The target is an IS66 Orf2 family protein from an uncultured bacterium.

Target sequence: MFINESEIESIYLYKEAIDFRNGINGLSIFVERELEKNLFSRSLFVFINRNKSKLKVLYWDDNGFCLWQKRLEKSKYSWPIHMSSDKTIALTIQQFKWMLEGFNLRYWKPHEVLKYEKII

Starting nanobody (VHH), numbered sequentially along the chain: QVQLVESGGGLVQAGGSLRLSCAASRSISNISPFGWYRQAPGKQRELVADIKNDDKANYADSVKGRFTIARDNAKNTAYLQMNSLKPEDTAVYYCNAFDKSDGVRVLWGQGTQVTVSS

In silico complex, binder last:
Amino acid sequence: MFINESEIESIYLYKEAIDFRNGINGLSIFVERELEKNLFSRSLFVFINRNKSKLKVLYWDDNGFCLWQKRLEKSKYSWPIHMSSDKTIALTIQQFKWMLEGFNLRYWKPHEVLKYEKII
Amino acid sequence: QVQLVESGGGLVQAGGSLRLSCAASRSISNISPFGWYRQAPGKQRELVADIKNDDKANYADSVKGRFTIARDNAKNTAYLQMNSLKPEDTAVYYCNAFDKSDGVRVLWGQGTQVTVSS
Repeated sequence: MFINESEIESIYLYKEAIDFRNGINGLSIFVERELEKNLFSRSLFVFINRNKSKLKVLYWDDNGFCLWQKRLEKSKYSWPIHMSSDKTIALTIQQFKWMLEGFNLRYWKPHEVLKYEKII
Repeated sequence: QVQLVESGGGLVQAGGSLRLSCAASRSISNISPFGWYRQAPGKQRELVADIKNDDKANYADSVKGRFTIARDNAKNTAYLQMNSLKPEDTAVYYCNAFDKSDGVRVLWGQGTQVTVSS
């Protein structure tokens, strides 16, 4: 994904799986109508496939929509559905990077400082 | 595979009425929201109305008070009642929905022509 991290306003994960035959047009309409988010913000909209091996990131890049995809070849993403009761989950850039590496955000606590749980 | 089929378009005189139907090829209980878009020649496609599972409807300002969207889950169909039609309502009308039954899928119909003559 070619993007300046300092320019990212928000990162939103959709909790449920999408059909990956949806392209830019389908996903952009979905963000606008179902998620009711600003498509033209500097936000990342992150989606997962049914078996959680692939994710897509939809974002606006000044003059066009970009659709970035990553597939884990030997594992599945740990989709953090527990982190919010809303349809979407807001992530920090660091949490998003950890999720892309296959980490399970469920076990991350700021107080690893409190010692008994670790994030991979 | 779920398909959306529009019907009910045609030629009507200004001040007249039409009722558009959008039939889904299977149960619409997990297909929401339903929406109607329209596209006139040389213009961008615009959302006209949509309706969610709780029957809350939203309308474009240009059609408020004249158009009514509804759905009938027993018939797997959404309707757009268009009253007090104006020549400016002339467009191809497209049904759109989100099928959430097995991963979210965006669905479009092929469109139906509405022509309002003076």

Every structure and binding outcome here comes from computational prediction, and none has been measured.

## Round 1: S32D

Under S32D, the predicted affinity of this binder moves downward. S32 sits in CDR1 and only grazes the target's E34. With aspartate there, no reliable bound structure emerges, so there are no new contacts to inspect. Repulsion between two neighboring carboxylates is a plausible cause. The starting design remains the parent sequence.

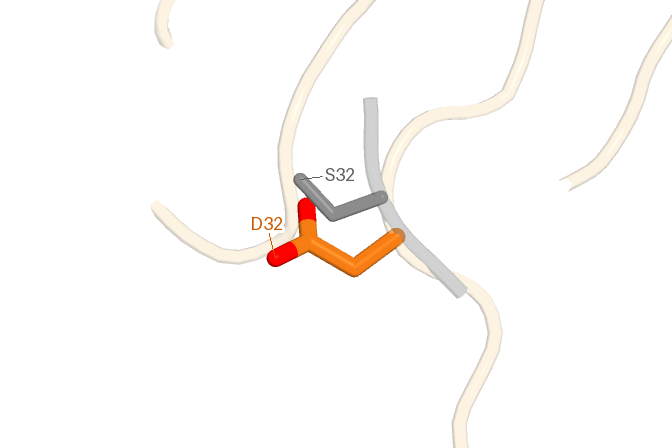
S32D, with no target residue near enough to draw; close-ups show old side chains in gray, new ones in orange and target residues in blue. Throughout, dashed lines are the polar contacts of just the one model drawn; the discussion ignores those that don't recur across predictions.

## Round 2: S32I+P33A+N96F

Given S32I+P33A+N96F, the variant is expected to bind about as well as the parent sequence. In CDR1, I32 brushes the target's E34 just as serine does, while A33 gives up proline's faint contact with the target's R33 and E34. In CDR3, N96 hydrogen bonds to the target's R33, and its replacement F96 instead rests against that arginine and I29.

Elsewhere, binder Y37 reaches target I29, binder F98 reaches target E34, and binder R45 hydrogen bonds to target S28. However, the binder's K100 and R105 lose their salt bridges to E34 and D19. The gains and losses may simply cancel, and none of these mutations is kept.

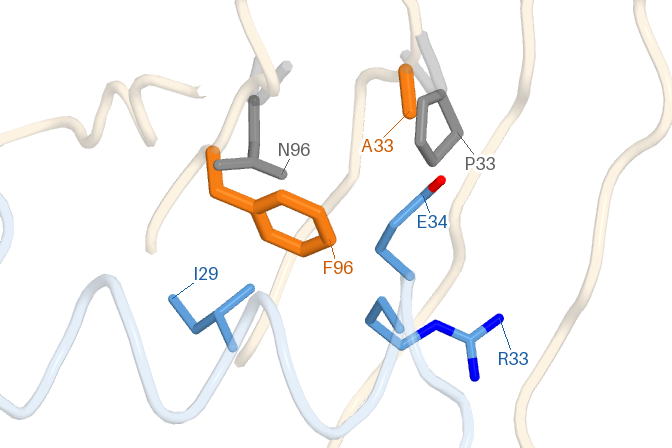
N96F and P33A, with target residues I29, R33 and E34.

## Round 3: K100A+D102N+V104I

Honestly, the K100A+D102N+V104I mutant looks like a step backward in predicted binding. All three positions are in CDR3. In the parent sequence, K100 forms a salt bridge with the target's E34, and D102 forms one with its R50. V104 nestles against target Y14, I18 and F30, while its backbone hydrogen bonds to A17, D19 and N22.

The variant cannot be placed on the target with any confidence. It removes two charges and enlarges a closely packed side chain all at once, so the blame cannot be assigned, and the set is dropped.

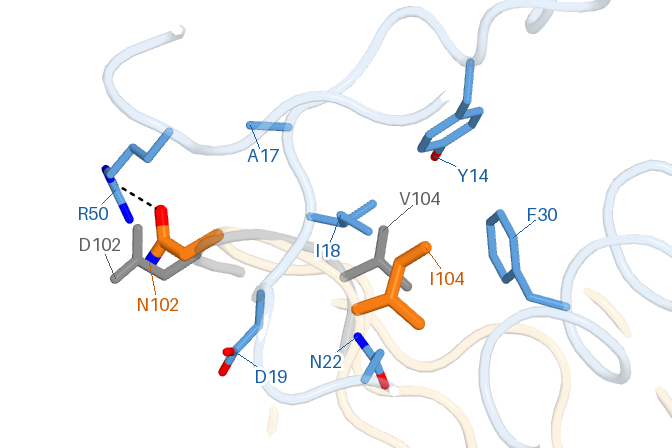
V104I and D102N, with target residues Y14, A17, I18, D19, N22, F30 and R50.

## Round 4: G103A

Under G103A, modelled affinity rises sharply. G103, in CDR3, makes only glancing contact with the target loop containing A17, I18 and D19. Alanine sits snugly against all three.

The added methyl group probably fills a small gap. Alanine also has less backbone freedom than glycine, which may help hold neighboring V104 in position for its backbone hydrogen bonds to the same loop. Since this is a single mutation, it earns the credit, and the variant becomes the parent sequence.

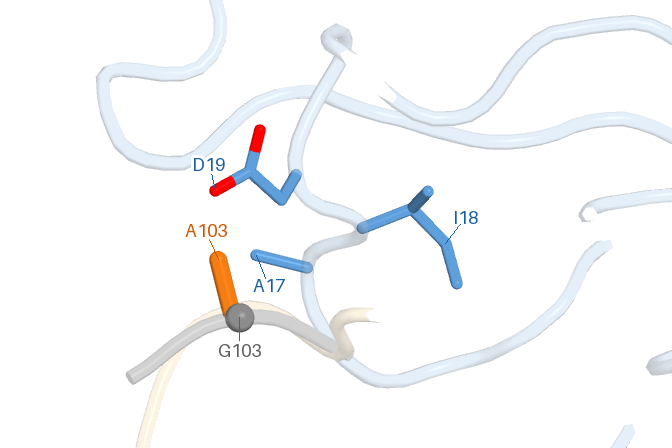
G103A, with target residues A17, I18 and D19.

## Round 5: I28D

Given I28D, the variant is expected to match the parent sequence. This CDR1 position makes no lasting contact with the target as either isoleucine or aspartate, which likely explains why such a large chemical change matters so little. Farther away, binder F98 picks up target E34, and binder R105 loses its salt bridge to target D19. The mutation is not carried forward.

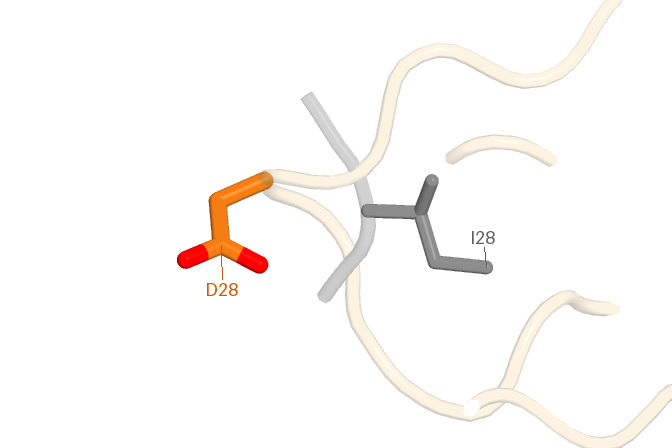
I28D, with the old binder overlaid on the new pose and no target residue near enough to draw.

## Round 6: R105E

The R105E mutant looks like a setback for predicted binding. R105, in CDR3, lies against two oppositely charged target residues, forming a salt bridge with D19 while sitting close to the like charge of R21. Glutamate reverses the arrangement, pairing with R21 and facing the like charge of D19.

The trade sounds even, but arginine's packing against both residues also disappears, and the binder's K52 ends up near the target's positively charged K87. The longer side chain may simply fit this loop better. R105 stays.

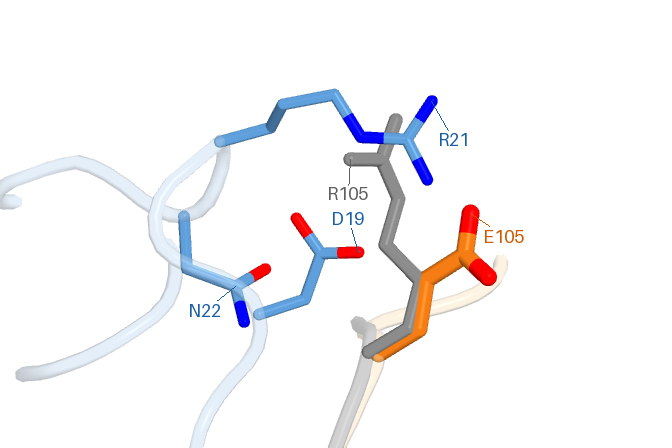
R105E, with target residues D19, R21 and N22.

## Round 7: G35Y+F98Y+D102G

Under G35Y+F98Y+D102G, computed affinity falls steeply. In the parent sequence, G35 of CDR1 just reaches the target's R33. In CDR3, F98 lies on the target helix at I29, F30 and R33, and D102 pairs with target R50.

No dependable complex is predicted for the variant. A tyrosine in place of glycine could crowd the interface, and the new hydroxyl at position 98 could be awkward in a largely nonpolar spot. Both are guesses, since the mutations arrive together with D102G. All three are discarded.

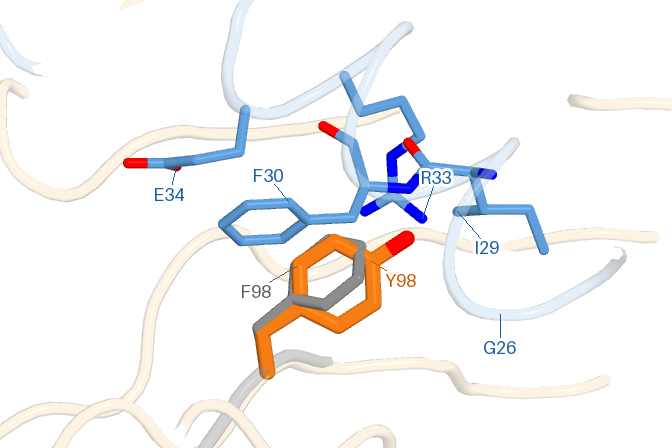
F98Y, with the variant overlaid on the earlier design's pose beside target residues G26, I29, F30, R33 and E34.

## Round 8: V106T

Given V106T, the variant should bind on a par with the parent sequence, according to the prediction. V106, in CDR3, hydrogen bonds through its backbone to the target's N22 and packs against N22 and G26. Threonine keeps the backbone bond and exchanges the packing for another hydrogen bond to N22, while binder R105 slips off target R21.

The two side chains have nearly the same shape, and a polar contact seems to be worth about as much as a nonpolar one here. The parent sequence keeps valine.

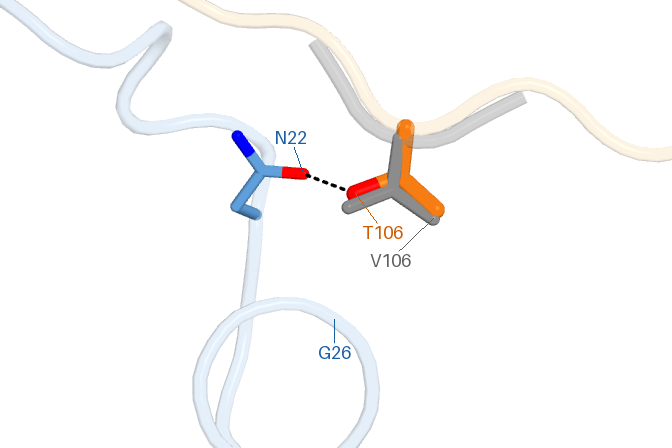
V106T, with target residues N22 and G26.

## Round 9: P33I+F98I+D102R

Honestly, the P33I+F98I+D102R mutant looks like a major improvement in predicted binding. In CDR1, I33 settles against the target's R33, which proline only skims. In CDR3, I98 contacts just F30 on the target, whereas phenylalanine spans I29, F30 and R33. R102 gives up aspartate's salt bridge to target R50 and hardly contacts it.

Binder S32 gains a hydrogen bond to target E34. Meanwhile, binder Y37 and N96 lose their hydrogen bonds to target R33, and binder R105 loses its salt bridge to D19. With so much lost, the contacts do not explain the size of the gain. The isoleucines may let the binder seat better on the helix, but no mutation is tested alone. All three enter the parent sequence.

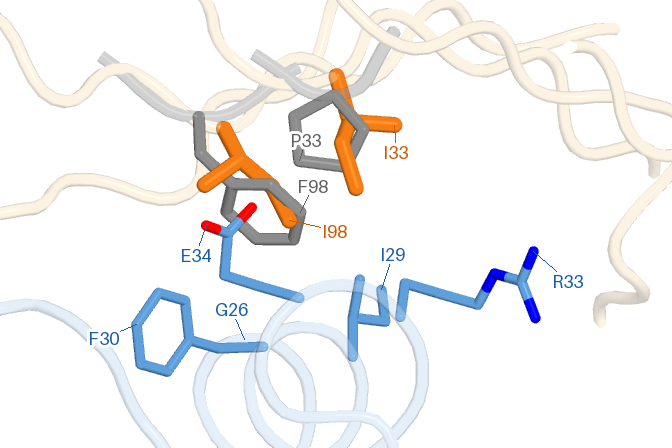
F98I and P33I, with target residues G26, I29, F30, R33 and E34.

## Round 10: K52R+V104Q

Under K52R+V104Q, predicted affinity drops a long way. In CDR2, R52 preserves lysine's salt bridge to the target's E36 and adds a hydrogen bond to the backbone of target R33. In CDR3, Q104 still lies against target Y14, I18 and F30 and even hydrogen bonds to Y14. However, it loses valine's backbone-to-backbone bonds with A17 and D19.

Binder A103 now bonds to the D19 backbone and leaves A17, and binder K100 loses its salt bridge to E34. This suggests that the longer, polar glutamine pushes CDR3 out of alignment, although a contribution from K52R cannot be excluded. Neither is kept.

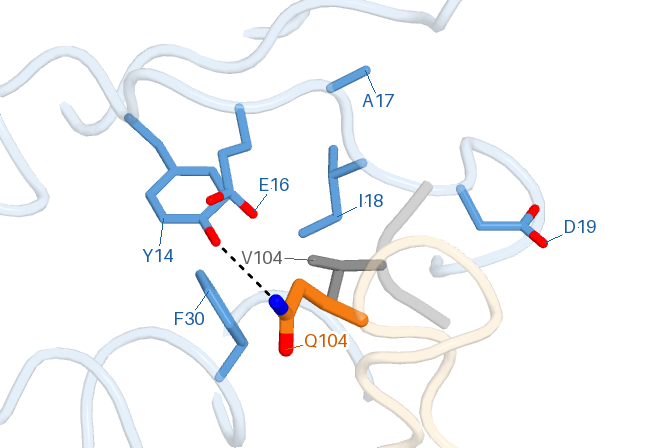
V104Q, with target residues Y14, E16, A17, I18, D19 and F30.

## Round 11: R105V

Given R105V, the variant is expected to fall short of the parent sequence. By now the binder's R105 rests on the target's D19 without a salt bridge and remains close to the positive R21. Valine keeps contact with D19 and removes the like-charge pairing, so the contacts offer no clear reason for the decline.

Together with R105E, this hints that arginine's length or its general attraction to D19 outweighs the cost of being near R21. The arginine is retained.

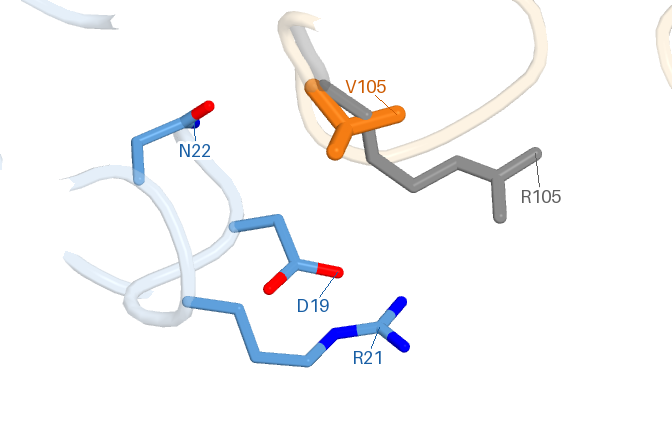
R105V, with target residues D19, R21 and N22.

## Round 12: V106I

The V106I mutant looks like a wash in the prediction. Isoleucine keeps valine's backbone hydrogen bond to the target's N22 and its contact with G26, and it extends to F30 as well. That extra reach brings no clear benefit. As with threonine, the backbone bond survives, so it may matter more than the exact side chain. The parent sequence is unchanged.

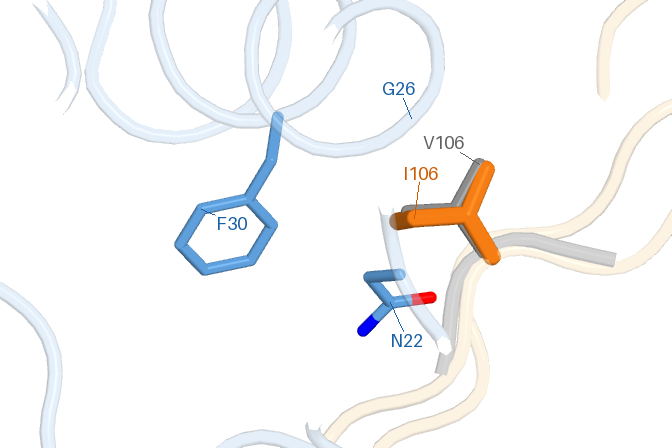
V106I, with target residues N22, G26 and F30.

## Round 13: S32H

Under S32H, modelled affinity goes down. The binder's S32 now hydrogen bonds to the target's E34, and histidine keeps such a bond while also leaning against the glutamate. The contacts alone do not account for the loss. Size is not an obvious answer either, because isoleucine is tolerated here in round 2, albeit alongside other mutations in an earlier parent sequence. Serine stays.

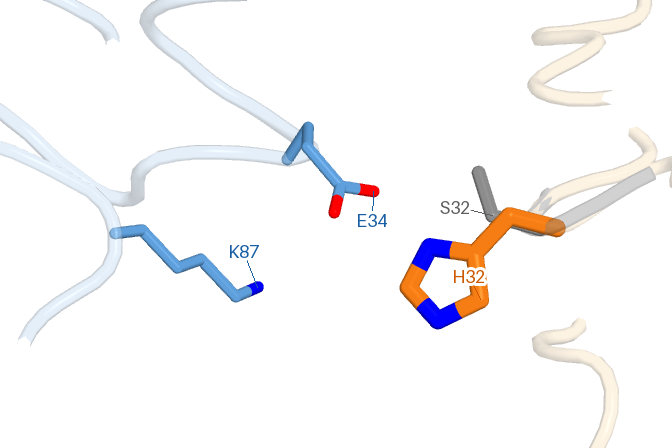
S32H, with target residues E34 and K87.

## Round 14: N58F+R102K

Given N58F+R102K, the variant is expected to surpass the parent sequence in binding the target. In CDR2, N58 is only in slight contact with the target's R33, whereas F58 packs against it. An aromatic ring suits arginine, since it can cover the aliphatic stem or interact with the flat, charged tip.

In CDR3, K102 stays at the fringe of target R50, just as arginine does. N58F is therefore the likelier source of the gain, though it is not isolated. Both mutations are carried forward.

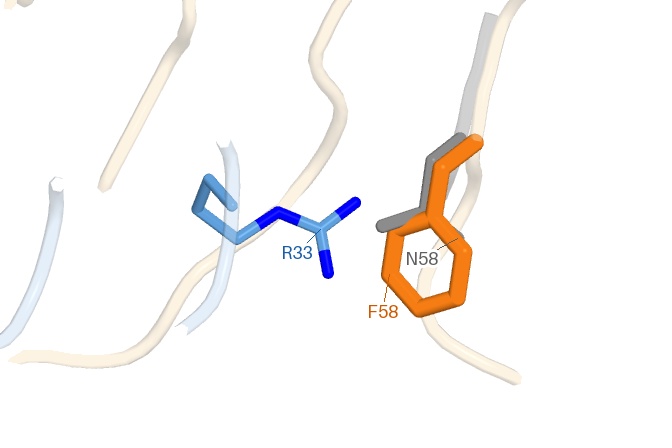
N58F, with target residue R33.

## Round 15: K100L+R105S+V106I

Honestly, the K100L+R105S+V106I mutant looks like a step down in predicted binding. In CDR3, L100 escapes lysine's proximity to the target's K87, but it loses the salt bridge to E34 and only skims Y14, F30 and E34. S105 exchanges arginine's packing on target D19 for faint contact with D19 and N22. I106 keeps the backbone bond to target N22 and lies against N22, G26 and F30. The binder's I33 also loses contact with E34.

Because V106I is neutral by itself in round 12, suspicion falls on the other two, and replacing R105 has already proved costly on its own. The set is not adopted.

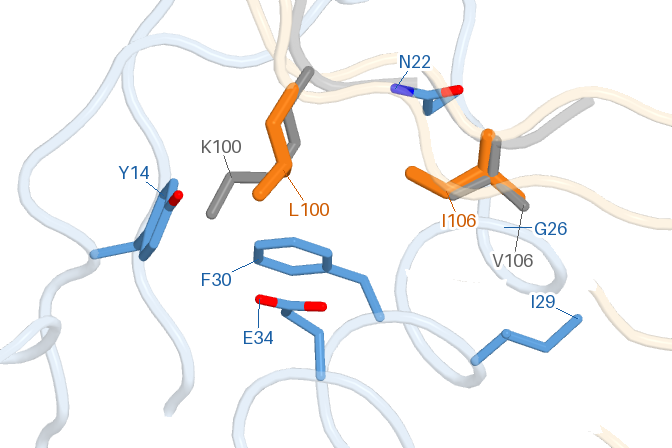
V106I and K100L, with target residues Y14, N22, G26, I29, F30 and E34.

## Round 16: V104A

Under V104A, predicted affinity holds about level. Alanine loses valine's packing against the target's Y14 and I18, but it still touches F30 and preserves the backbone hydrogen bonds to A17, D19 and N22. Binder R105 and V106 gain contact with target R21 and I29 respectively, while binder I33 leaves E34.

Set beside the variant carrying V104Q, this suggests that backbone alignment matters more here than filling all the available space. With no gain, valine is kept.

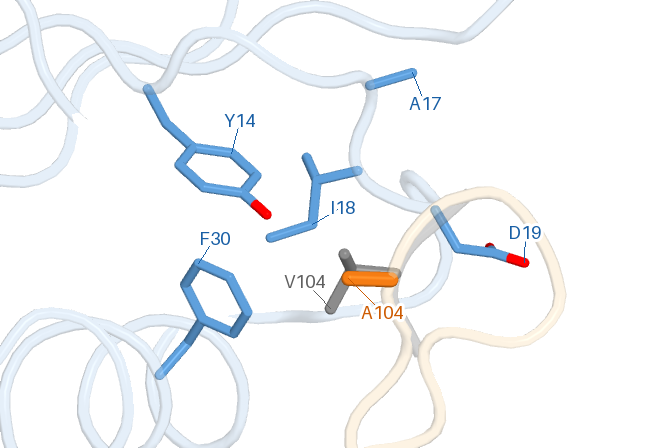
V104A, with target residues Y14, A17, I18, D19 and F30.

## What this target wants

The best design overall is the one from round 14, which differs from the start by P33I+N58F+F98I+D102K+G103A. It is predicted to bind far better than the starting nanobody, and its interface is modelled with confidence.

Final sequence: QVQLVESGGGLVQAGGSLRLSCAASRSISNISIFGWYRQAPGKQRELVADIKNDDKAFYADSVKGRFTIARDNAKNTAYLQMNSLKPEDTAVYYCNAIDKSKAVRVLWGQGTQVTVSS

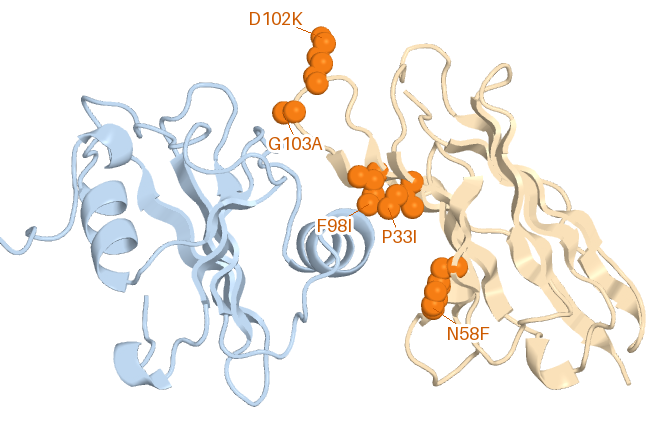
The whole final complex, with the target in pale blue, the binder in pale orange and the side chains that differ from the start as orange spheres.

The predictions favor a CDR3 that lies closely along the target's A17 to N22 loop, held by backbone hydrogen bonds from binder positions 104 and 106. Alanine at 103 is the clearest single gain. Position 104 suits a compact nonpolar residue, valine or alanine, while 106 accepts valine, threonine or isoleucine. Arginine is preferred at 105, despite the nearby target R21.

On the target helix, the predictions favor nonpolar cover. The binder's Y37 and W108 lie on I29, its I98 lies on F30, and its I33, L47 and F58 surround R33. Polar partners complete the site, with binder D50 pairing with target R33, K52 with E36, and both S32 and K100 with E34. The salt bridge from binder position 102 to target R50 appears dispensable.

The changes to avoid are aspartate or histidine at binder position 32, and glutamate or valine at 105. Removing K100, enlarging V104 and placing tyrosine at 35 or 98 also look risky, though these appear only in combinations. An added contact is no reason in itself to keep a mutation, as several variants gain one with no improvement in predicted binding.